# Tuning a helical minibinder against an ArsR family regulator

The target was an ArsR family transcriptional regulator from the Rhizobium/Agrobacterium group, possibly one domain of the full protein.

Target sequence: MSHENRLLILCILSEGEKTVGELEVLLQLQQAIVSQQLARLRMDNLVESRRSGRQIYYSITNPAVKELVSVLYQMYCSPAGEETTFDLRD

Starting binder, 87 residues: SPKLRRIIRTLEEEFERATESFERVLSEVLSLIDRAKARARANPGLAERLERRIRRLQRLYRRLEARLRRQKARVEAILRAMKAEAQ

Folding the sequences together gives this model.
Amino acid sequence: MSHENRLLILCILSEGEKTVGELEVLLQLQQAIVSQQLARLRMDNLVESRRSGRQIYYSITNPAVKELVSVLYQMYCSPAGEETTFDLRD
Amino acid sequence: SPKLRRIIRTLEEEFERATESFERVLSEVLSLIDRAKARARANPGLAERLERRIRRLQRLYRRLEARLRRQKARVEAILRAMKAEAQ
Repeated sequence: MSHENRLLILCILSEGEKTVGELEVLLQLQQAIVSQQLARLRMDNLVESRRSGRQIYYSITNPAVKELVSVLYQMYCSPAGEETTFDLRD
Repeated sequence: SPKLRRIIRTLEEEFERATESFERVLSEVLSLIDRAKARARANPGLAERLERRIRRLQRLYRRLEARLRRQKARVEAILRAMKAEAQ
């Protein structure tokens, strides 16, 4: 759903800048979906863009935002990840 | 600043959703514990096996609850600092 795509994009960008094409590959999403979410994140001031040559790079520049997004990602992924999968099964 | 306040509001919403998601996992573990306890009472022949499972699930619950507490405290500290800067 669209809010899940927003958080996934933010989590990826918290680790470094990416182009739309890189996000498409990492998320296995269509360009139109990625571009739409990036536009919304820019409107919310969560990401910035810069042009370098023929490419547009998106990034999170505020250090506090980067750290917070990293923790939110861990909260979403860790409970369903390595620690819980085996123990939840009988 | 208006930009920073908008960022804070959006991140607070995402924090609330992440907390709810984590809490649902905790509730699922509690449900598994409750069902295993009910099964152990209903099936004395399985009681030893089910008690071992209950202890494993209780340890898992404590680990996850402690992690949630730490992660919430970290996010809240970051948000507090951002809110102070925004004033």

The binder laid two helices across the site. There the target offered a hydrophobic helical face (Leu68, Val71, Leu72, Met75 and Tyr76), bordered by Glu67, a patch around Asp44 and Leu46, and its first helix. Beyond lay the target's tail, from Ser78 to Asp90.

All structures and binding outcomes here were computed, not measured. Each mutant was built on the running best and compared with it, and all mutations were in the binder.

## 1. Glu14Gln + Val75Met

Glu14, on the binder's first helix, grazed the target's Arg6, Leu72 and Tyr76. Val75, on the second, sat against target Leu68 and Val71.

Scoring the pair suggested much poorer binding, and no reliable complex emerged. Methionine may have been too long for valine's space, but the glutamine could also have been responsible.

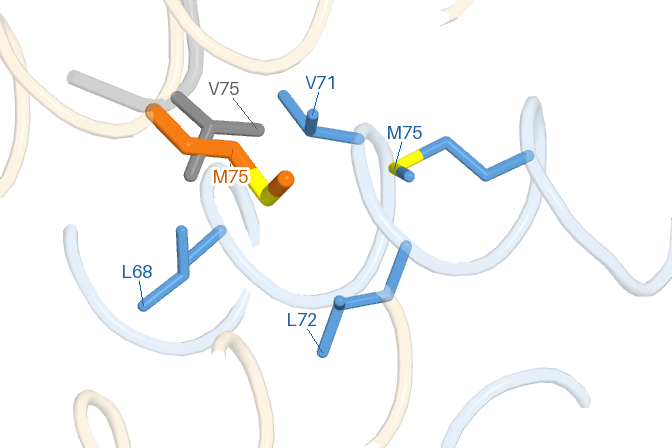
Val75Met beside target Leu68, Val71, Leu72 and Met75, with the old side chain gray, the new one orange and target residues blue. Only one of the repeated predictions is pictured each time, with dashes for its possible hydrogen bonds; the text follows the consensus of the predictions, so the two can differ.

## 2. Glu14Val + Arg67Lys

Here the lightly engaged Glu14 changed along with Arg67, a second-helix residue resting on the target's Ser78.

The variant was predicted to be a worse binder than the running best. Val14 met target Leu7 and Leu72, and Lys67 hydrogen-bonded to the backbone of target Pro79. These reasonable-looking contacts did not explain the decline.

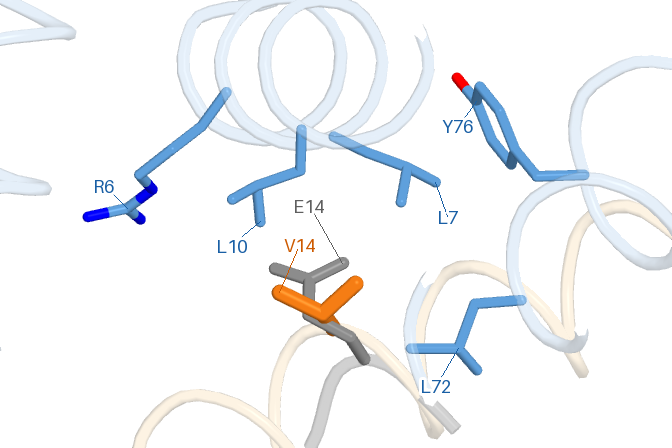
Glu14Val with target Arg6, Leu7, Leu10, Leu72 and Tyr76.

## 3. Leu64Ile + Leu79Tyr

Both leucines belonged to the second helix. Leu64 brushed the target's Pro79 and Thr84, while Leu79 leaned on its Leu68.

With these mutations, the binder's predicted hold loosened sharply, leaving no trustworthy pose. Tyrosine's ring may have crowded the hydrophobic face, or the branched isoleucine may have disturbed the binder's own packing.

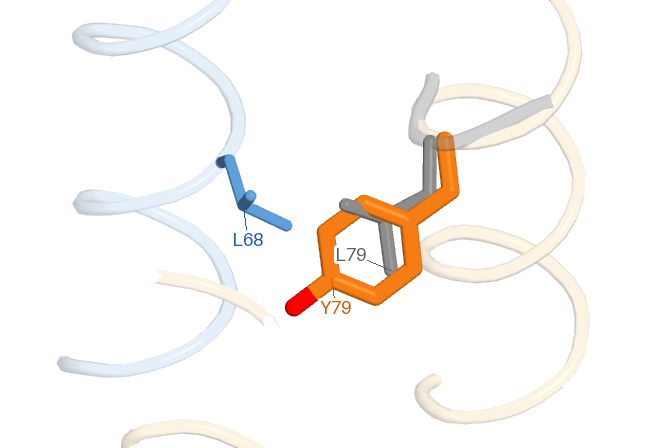
Leu79Tyr next to target Leu68.

## 4. Leu68Val + Met82Ile

The binder's Leu68 only skimmed target Met75. Met82, near the end of the second helix, lay against target Ala64.

The calculation pointed to far weaker binding, with no dependable placement of the binder. Both replacements branch close to the backbone, which helices tend to accommodate less readily than leucine or methionine, so the cost may have been partly structural.

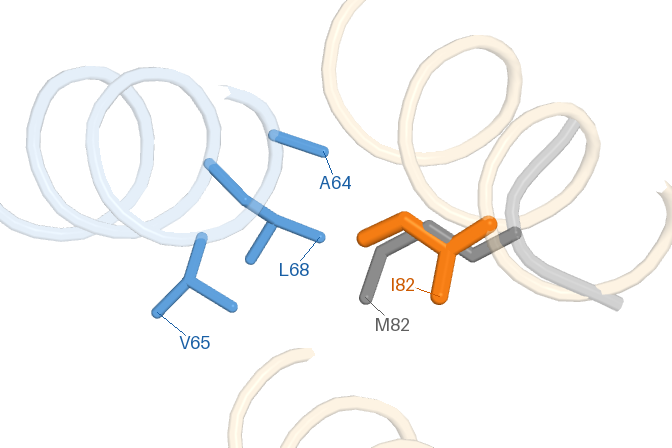
Met82Ile, laid onto the earlier design's pose, with target Ala64, Val65 and Leu68.

## 5. Phe15Met + Leu68Ala

Phe15 pressed its ring from the first helix onto target Leu72 and Met75. The binder's Leu68 sat at the edge of that same methionine.

This variant came out as a much worse predicted binder, again without a convincing pose. Losing a ring and trimming a leucine plausibly left too little hydrophobic surface around target Met75.

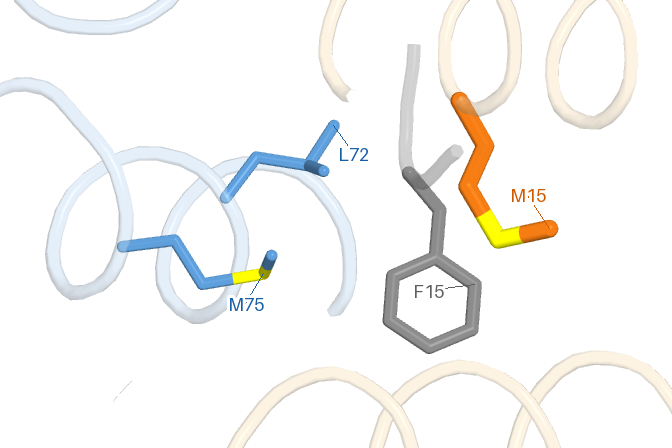
Phe15Met with target Leu72 and Met75.

## 6. Phe15Tyr + Arg74Lys

Phe15 covered target Leu72 and Met75, while Arg74, on the second helix, formed a salt bridge with target Glu67.

The modelled hold tightened, and this mutant became the running best. Tyr15 kept both of the ring's partners, and Lys74 lay along target Glu67 and Val71 without the salt bridge. Binder Ser21 gained a hydrogen bond to the backbone of target Tyr76, and binder Val75 reached target Leu72, although Arg67 stopped packing against target Ser78. The helices may have settled more snugly, but neither mutation could be credited alone.

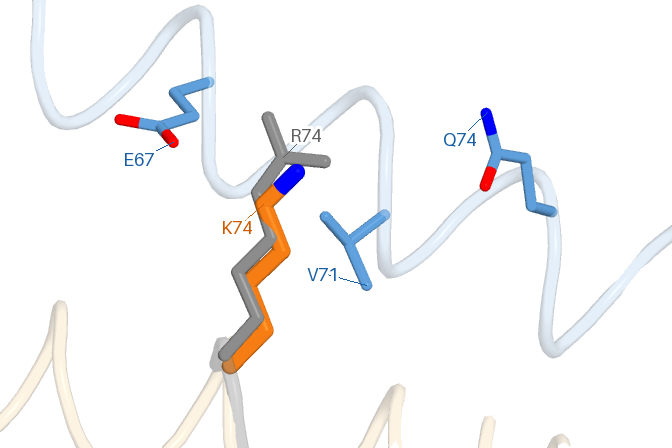
Arg74Lys with target Glu67, Val71 and Gln74.

## 7. Arg63Lys + Arg67Tyr

These second-helix arginines faced the target's tail. Arg63 was in faint contact with its Asp87, and Arg67 now hydrogen-bonded to the backbone of its Pro79.

Scoring suggested poorer binding. Lys63 just reached target Glu83, and Tyr67 rested on target Ser78 without the backbone bond. Binder Gln71 gained a hydrogen bond to target Gln74, but Ser21 lost its bond and Lys74 left target Glu67. Together, the losses may have outweighed the gains.

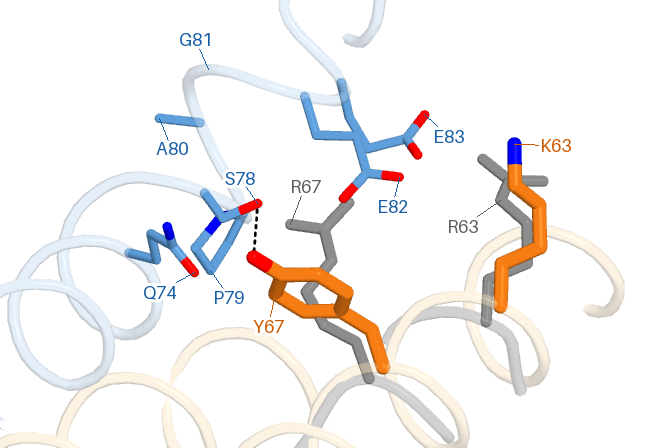
Arg67Tyr and Arg63Lys with target Gln74 and the stretch from Ser78 to Glu83.

## 8. Thr10Ile + Leu32Ala

The mutations lay far apart on the first helix. Thr10 touched target Asp44 and Leu46, and Leu32 touched target Leu88.

The variant was predicted to bind better than the running best and replaced it. Both new residues kept the old partners, with isoleucine offering target Leu46 a more hydrophobic neighbour. Binder Val29 also reached target Leu88, while binder Arg35 and Arg53 hydrogen-bonded to the backbones of target Leu88 and Asp87, respectively. The smaller alanine may have let the tail draw closer, though either mutation could have driven the gain.

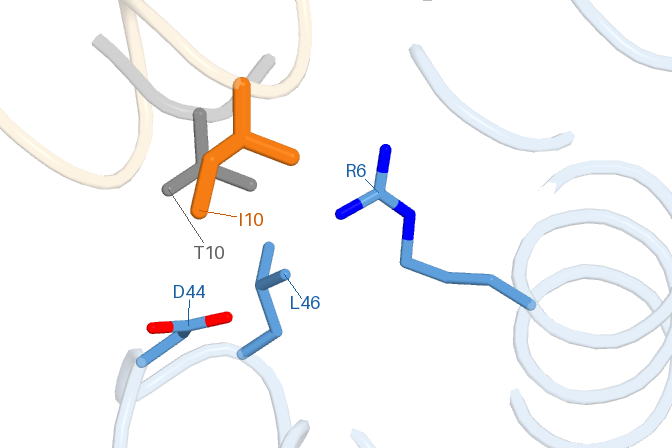
Thr10Ile with target Arg6, Asp44 and Leu46.

## 9. Arg67Lys + Gln71His

Arg67 was bonded to the backbone of target Pro79. One helical turn along, Gln71 lay across target Val71 and Met75.

The predicted hold was essentially unchanged, so the running best stayed. Lys67 only brushed target Pro79, Ala80 and Gly81, while His71 kept glutamine's partners and added target Gln74. Either the backbone bond mattered little or histidine made up for it.

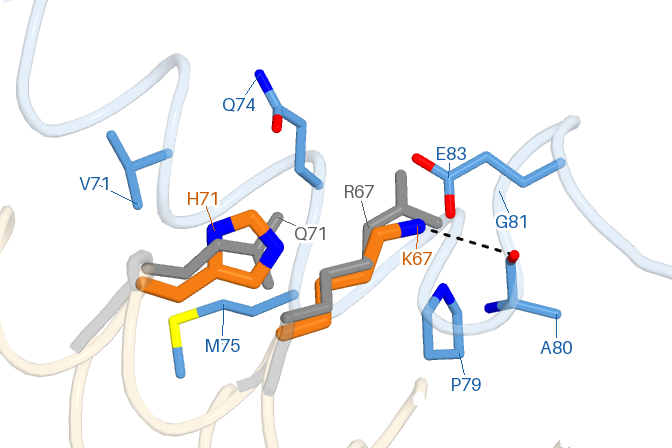
Gln71His and Arg67Lys with target Val71, Gln74, Met75 and Pro79 to Gly81.

## 10. Ile10Leu + Glu14Leu

Ile10 sat against target Asp44 and Leu46, and Glu14 by now formed a salt bridge with target Arg6.

The calculation indicated much poorer binding. Leu10 kept only target Asp44, and Leu14 exchanged the salt bridge for contact with target His3. Binder Lys3, Leu11 and Arg17 lost target Asn45, Leu46 and His3, respectively, although binder Leu57 found target Asp87. The leucines' shapes may have unseated this part of the first helix.

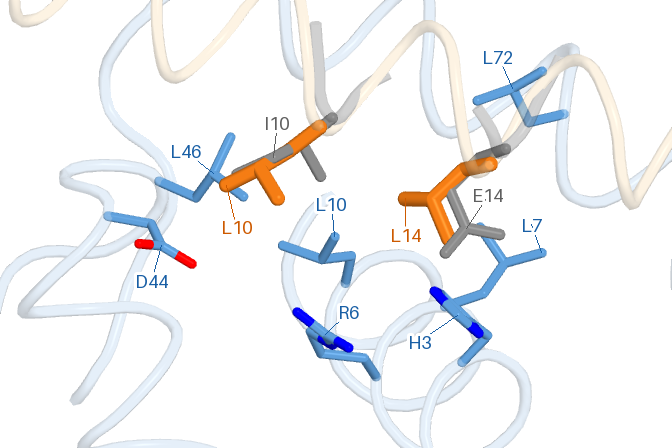
Glu14Leu and Ile10Leu with target His3, Arg6, Leu7, Asp44 and Leu46.

## 11. Arg67Thr + Ile78Gln

Arg67 reached the backbone of target Pro79, while Ile78, further along the second helix, nestled among target Ala64, Glu67 and Leu68.

This variant was a worse predicted binder than the running best. Thr67 hardly reached the proline, and Gln78 lost the alanine, though binder Arg17 gained a hydrogen bond to target His3. A polar amide probably suited this largely hydrophobic spot less well, but threonine may have shared the blame.

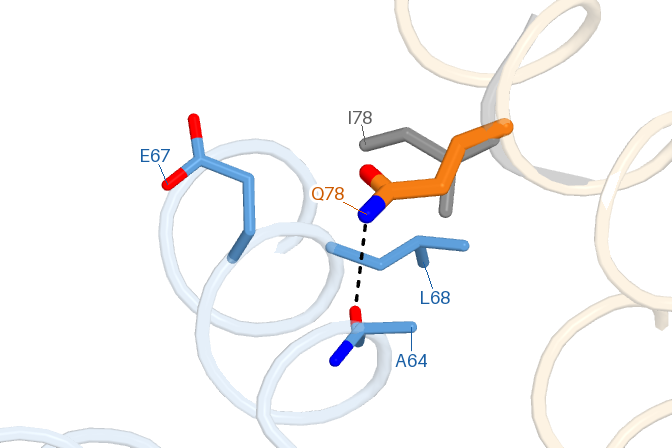
Ile78Gln with target Ala64, Glu67 and Leu68.

## 12. Arg53Leu + Leu68Phe

Arg53, early in the second helix, hydrogen-bonded to the backbone of target Asp87 and touched target Asp90. The binder's Leu68 grazed target Met75.

The modelled hold loosened. Phe68 made fuller contact with the methionine, but Leu53 found no lasting partner, and binder Ala32 lost target Leu88. Leucine's side chain cannot donate hydrogen bonds, so releasing the acidic tail was a plausible cause.

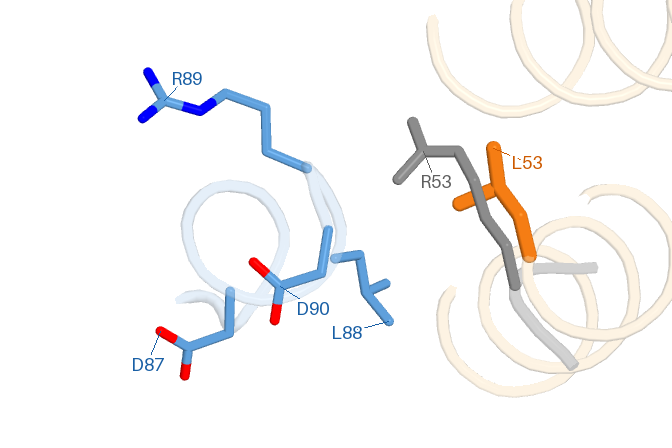
Arg53Leu with target Asp87, Leu88, Arg89 and Asp90.

## 13. Glu14Ser + Arg17Ile

Glu14 formed its salt bridge with target Arg6. Arg17, a turn further along, touched target His3 and placed its positive charge near that same arginine.

Scoring suggested better binding, making this the new running best. Ile17 settled against target His3, Leu7 and Tyr76, while Ser14 made only light contacts. Binder Glu13 took over the salt bridge, Ile10 reached target Arg6, and Ala18 traded target Tyr76 for Leu72. Binder Lys3 and Leu11 lost target Asn45 and Leu46, respectively.

Replacing a repelling charge with a hydrophobic side chain probably helped. Serine may also have left useful room, since every mutant with a larger replacement at 14 had fared worse, although none changed that position alone.

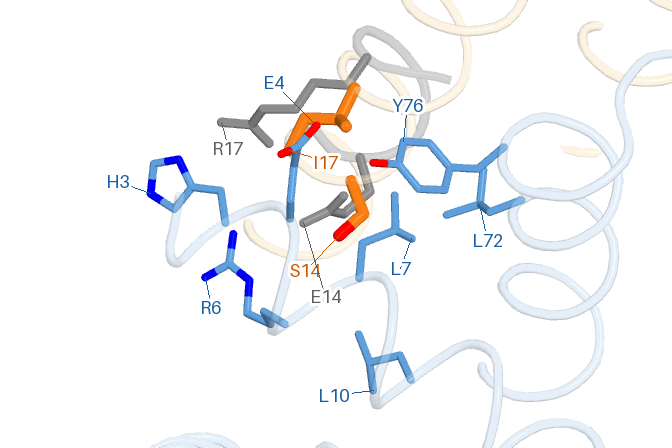
Arg17Ile and Glu14Ser with target His3, Arg6, Leu7, Leu10, Leu72 and Tyr76.

## 14. Lys74Tyr + Leu79Ile

Lys74 lay along target Glu67 and Val71, and Leu79 rested on target Leu68.

The variant was expected to bind less well than the running best. Both positions kept their partners, Tyr74 added a hydrogen bond to target Glu67, and binder Ser21 bonded to the backbone of target Tyr76. However, binder Ile78 lost target Ala64 and Glu67, and binder Leu60 lost target Phe86. The new shapes may have displaced the second helix.

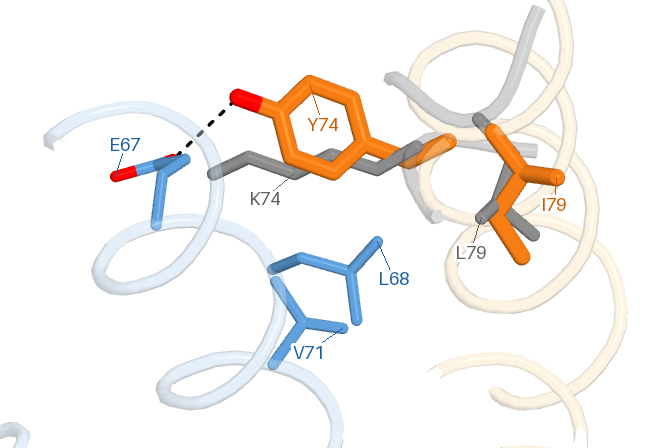
Lys74Tyr and Leu79Ile with target Glu67, Leu68 and Val71.

## 15. Ala18Phe + Val75Tyr

Both residues faced the middle of the hydrophobic surface. Ala18 touched target Leu72 and Met75, and Val75 touched target Leu68, Val71 and Leu72.

The predicted hold loosened drastically, and no credible pose was found. Two rings probably overfilled a close-fitting interface, in keeping with the earlier mutant that lengthened position 75 to methionine.

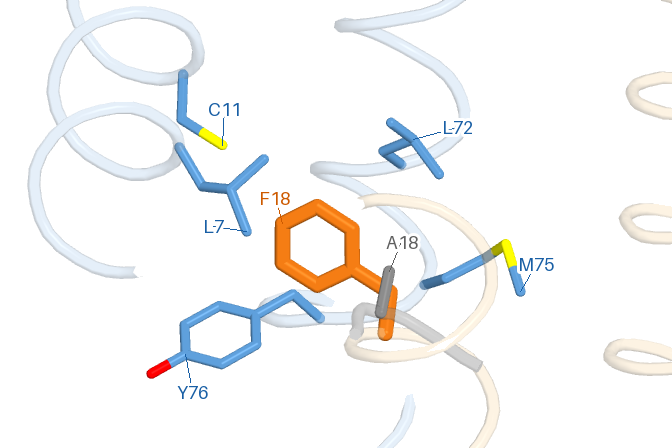
Ala18Phe with target Leu7, Cys11, Leu72, Met75 and Tyr76.

## 16. Ile10Asp + Ser21Ala

Ile10 contacted target Arg6, Asp44 and Leu46, while Ser21 lay against target Tyr76.

The calculation suggested far poorer binding. Ala21 kept its partner, and Asp10 still touched target Leu46 but put a negative charge beside target Asp44. Binder Leu11 and Glu13 picked up target Leu46 and His3, respectively, while Arg67 lost a bond to the backbone of target Ser78 and Ile78 lost target Ala64. Repulsion between the aspartates was the likeliest cause, though it was not tested separately.

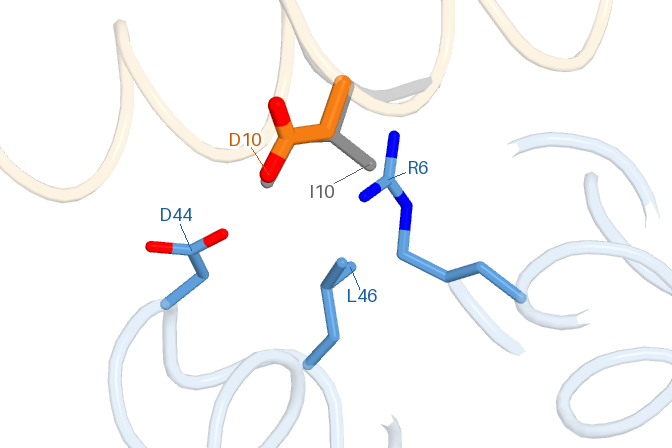
Ile10Asp with target Arg6, Asp44 and Leu46.

## The best design

Mutant 13 was the best overall, carrying Thr10Ile + Glu14Ser + Phe15Tyr + Arg17Ile + Leu32Ala + Arg74Lys. It was predicted to bind far better than the starting design, with a confidently modelled interface.

Final sequence: SPKLRRIIRILEESYEIATESFERVLSEVLSAIDRAKARARANPGLAERLERRIRRLQRLYRRLEARLRRQKAKVEAILRAMKAEAQ

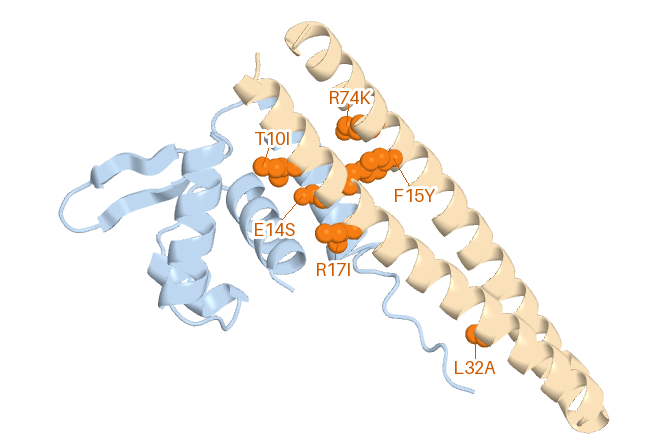
The whole final complex, with the target pale blue, the binder pale orange and side chains that differ from the start as orange spheres.

## What this target wants

Because mutations came in pairs, preferences at single positions remain inferences. On the target's hydrophobic face, the predictions favored a close fit: an aromatic ring at binder position 15, compact residues at 18 and 75, and Ile78, Leu79 and Met82 over target Ala64 and Leu68.

Near the target's first helix and Leu46, they favored isoleucine at binder positions 10 and 17 and a small serine at 14, with binder Glu13 and Arg6 pairing with target Arg6 and Asp44, respectively. Lysine at binder position 74 suited the edge by target Glu67. Along the tail, the favored design set Val29 and Ala32 against target Leu88, with arginines at 35, 53 and 67 bonding to the target's backbone.

The predictions argued against extra bulk at binder positions 18, 75 and 79, shortening binder Leu68, a polar residue at 78 and removing Arg53. They also disfavored like charges, whether an acid beside target Asp44 or a base beside target Arg6.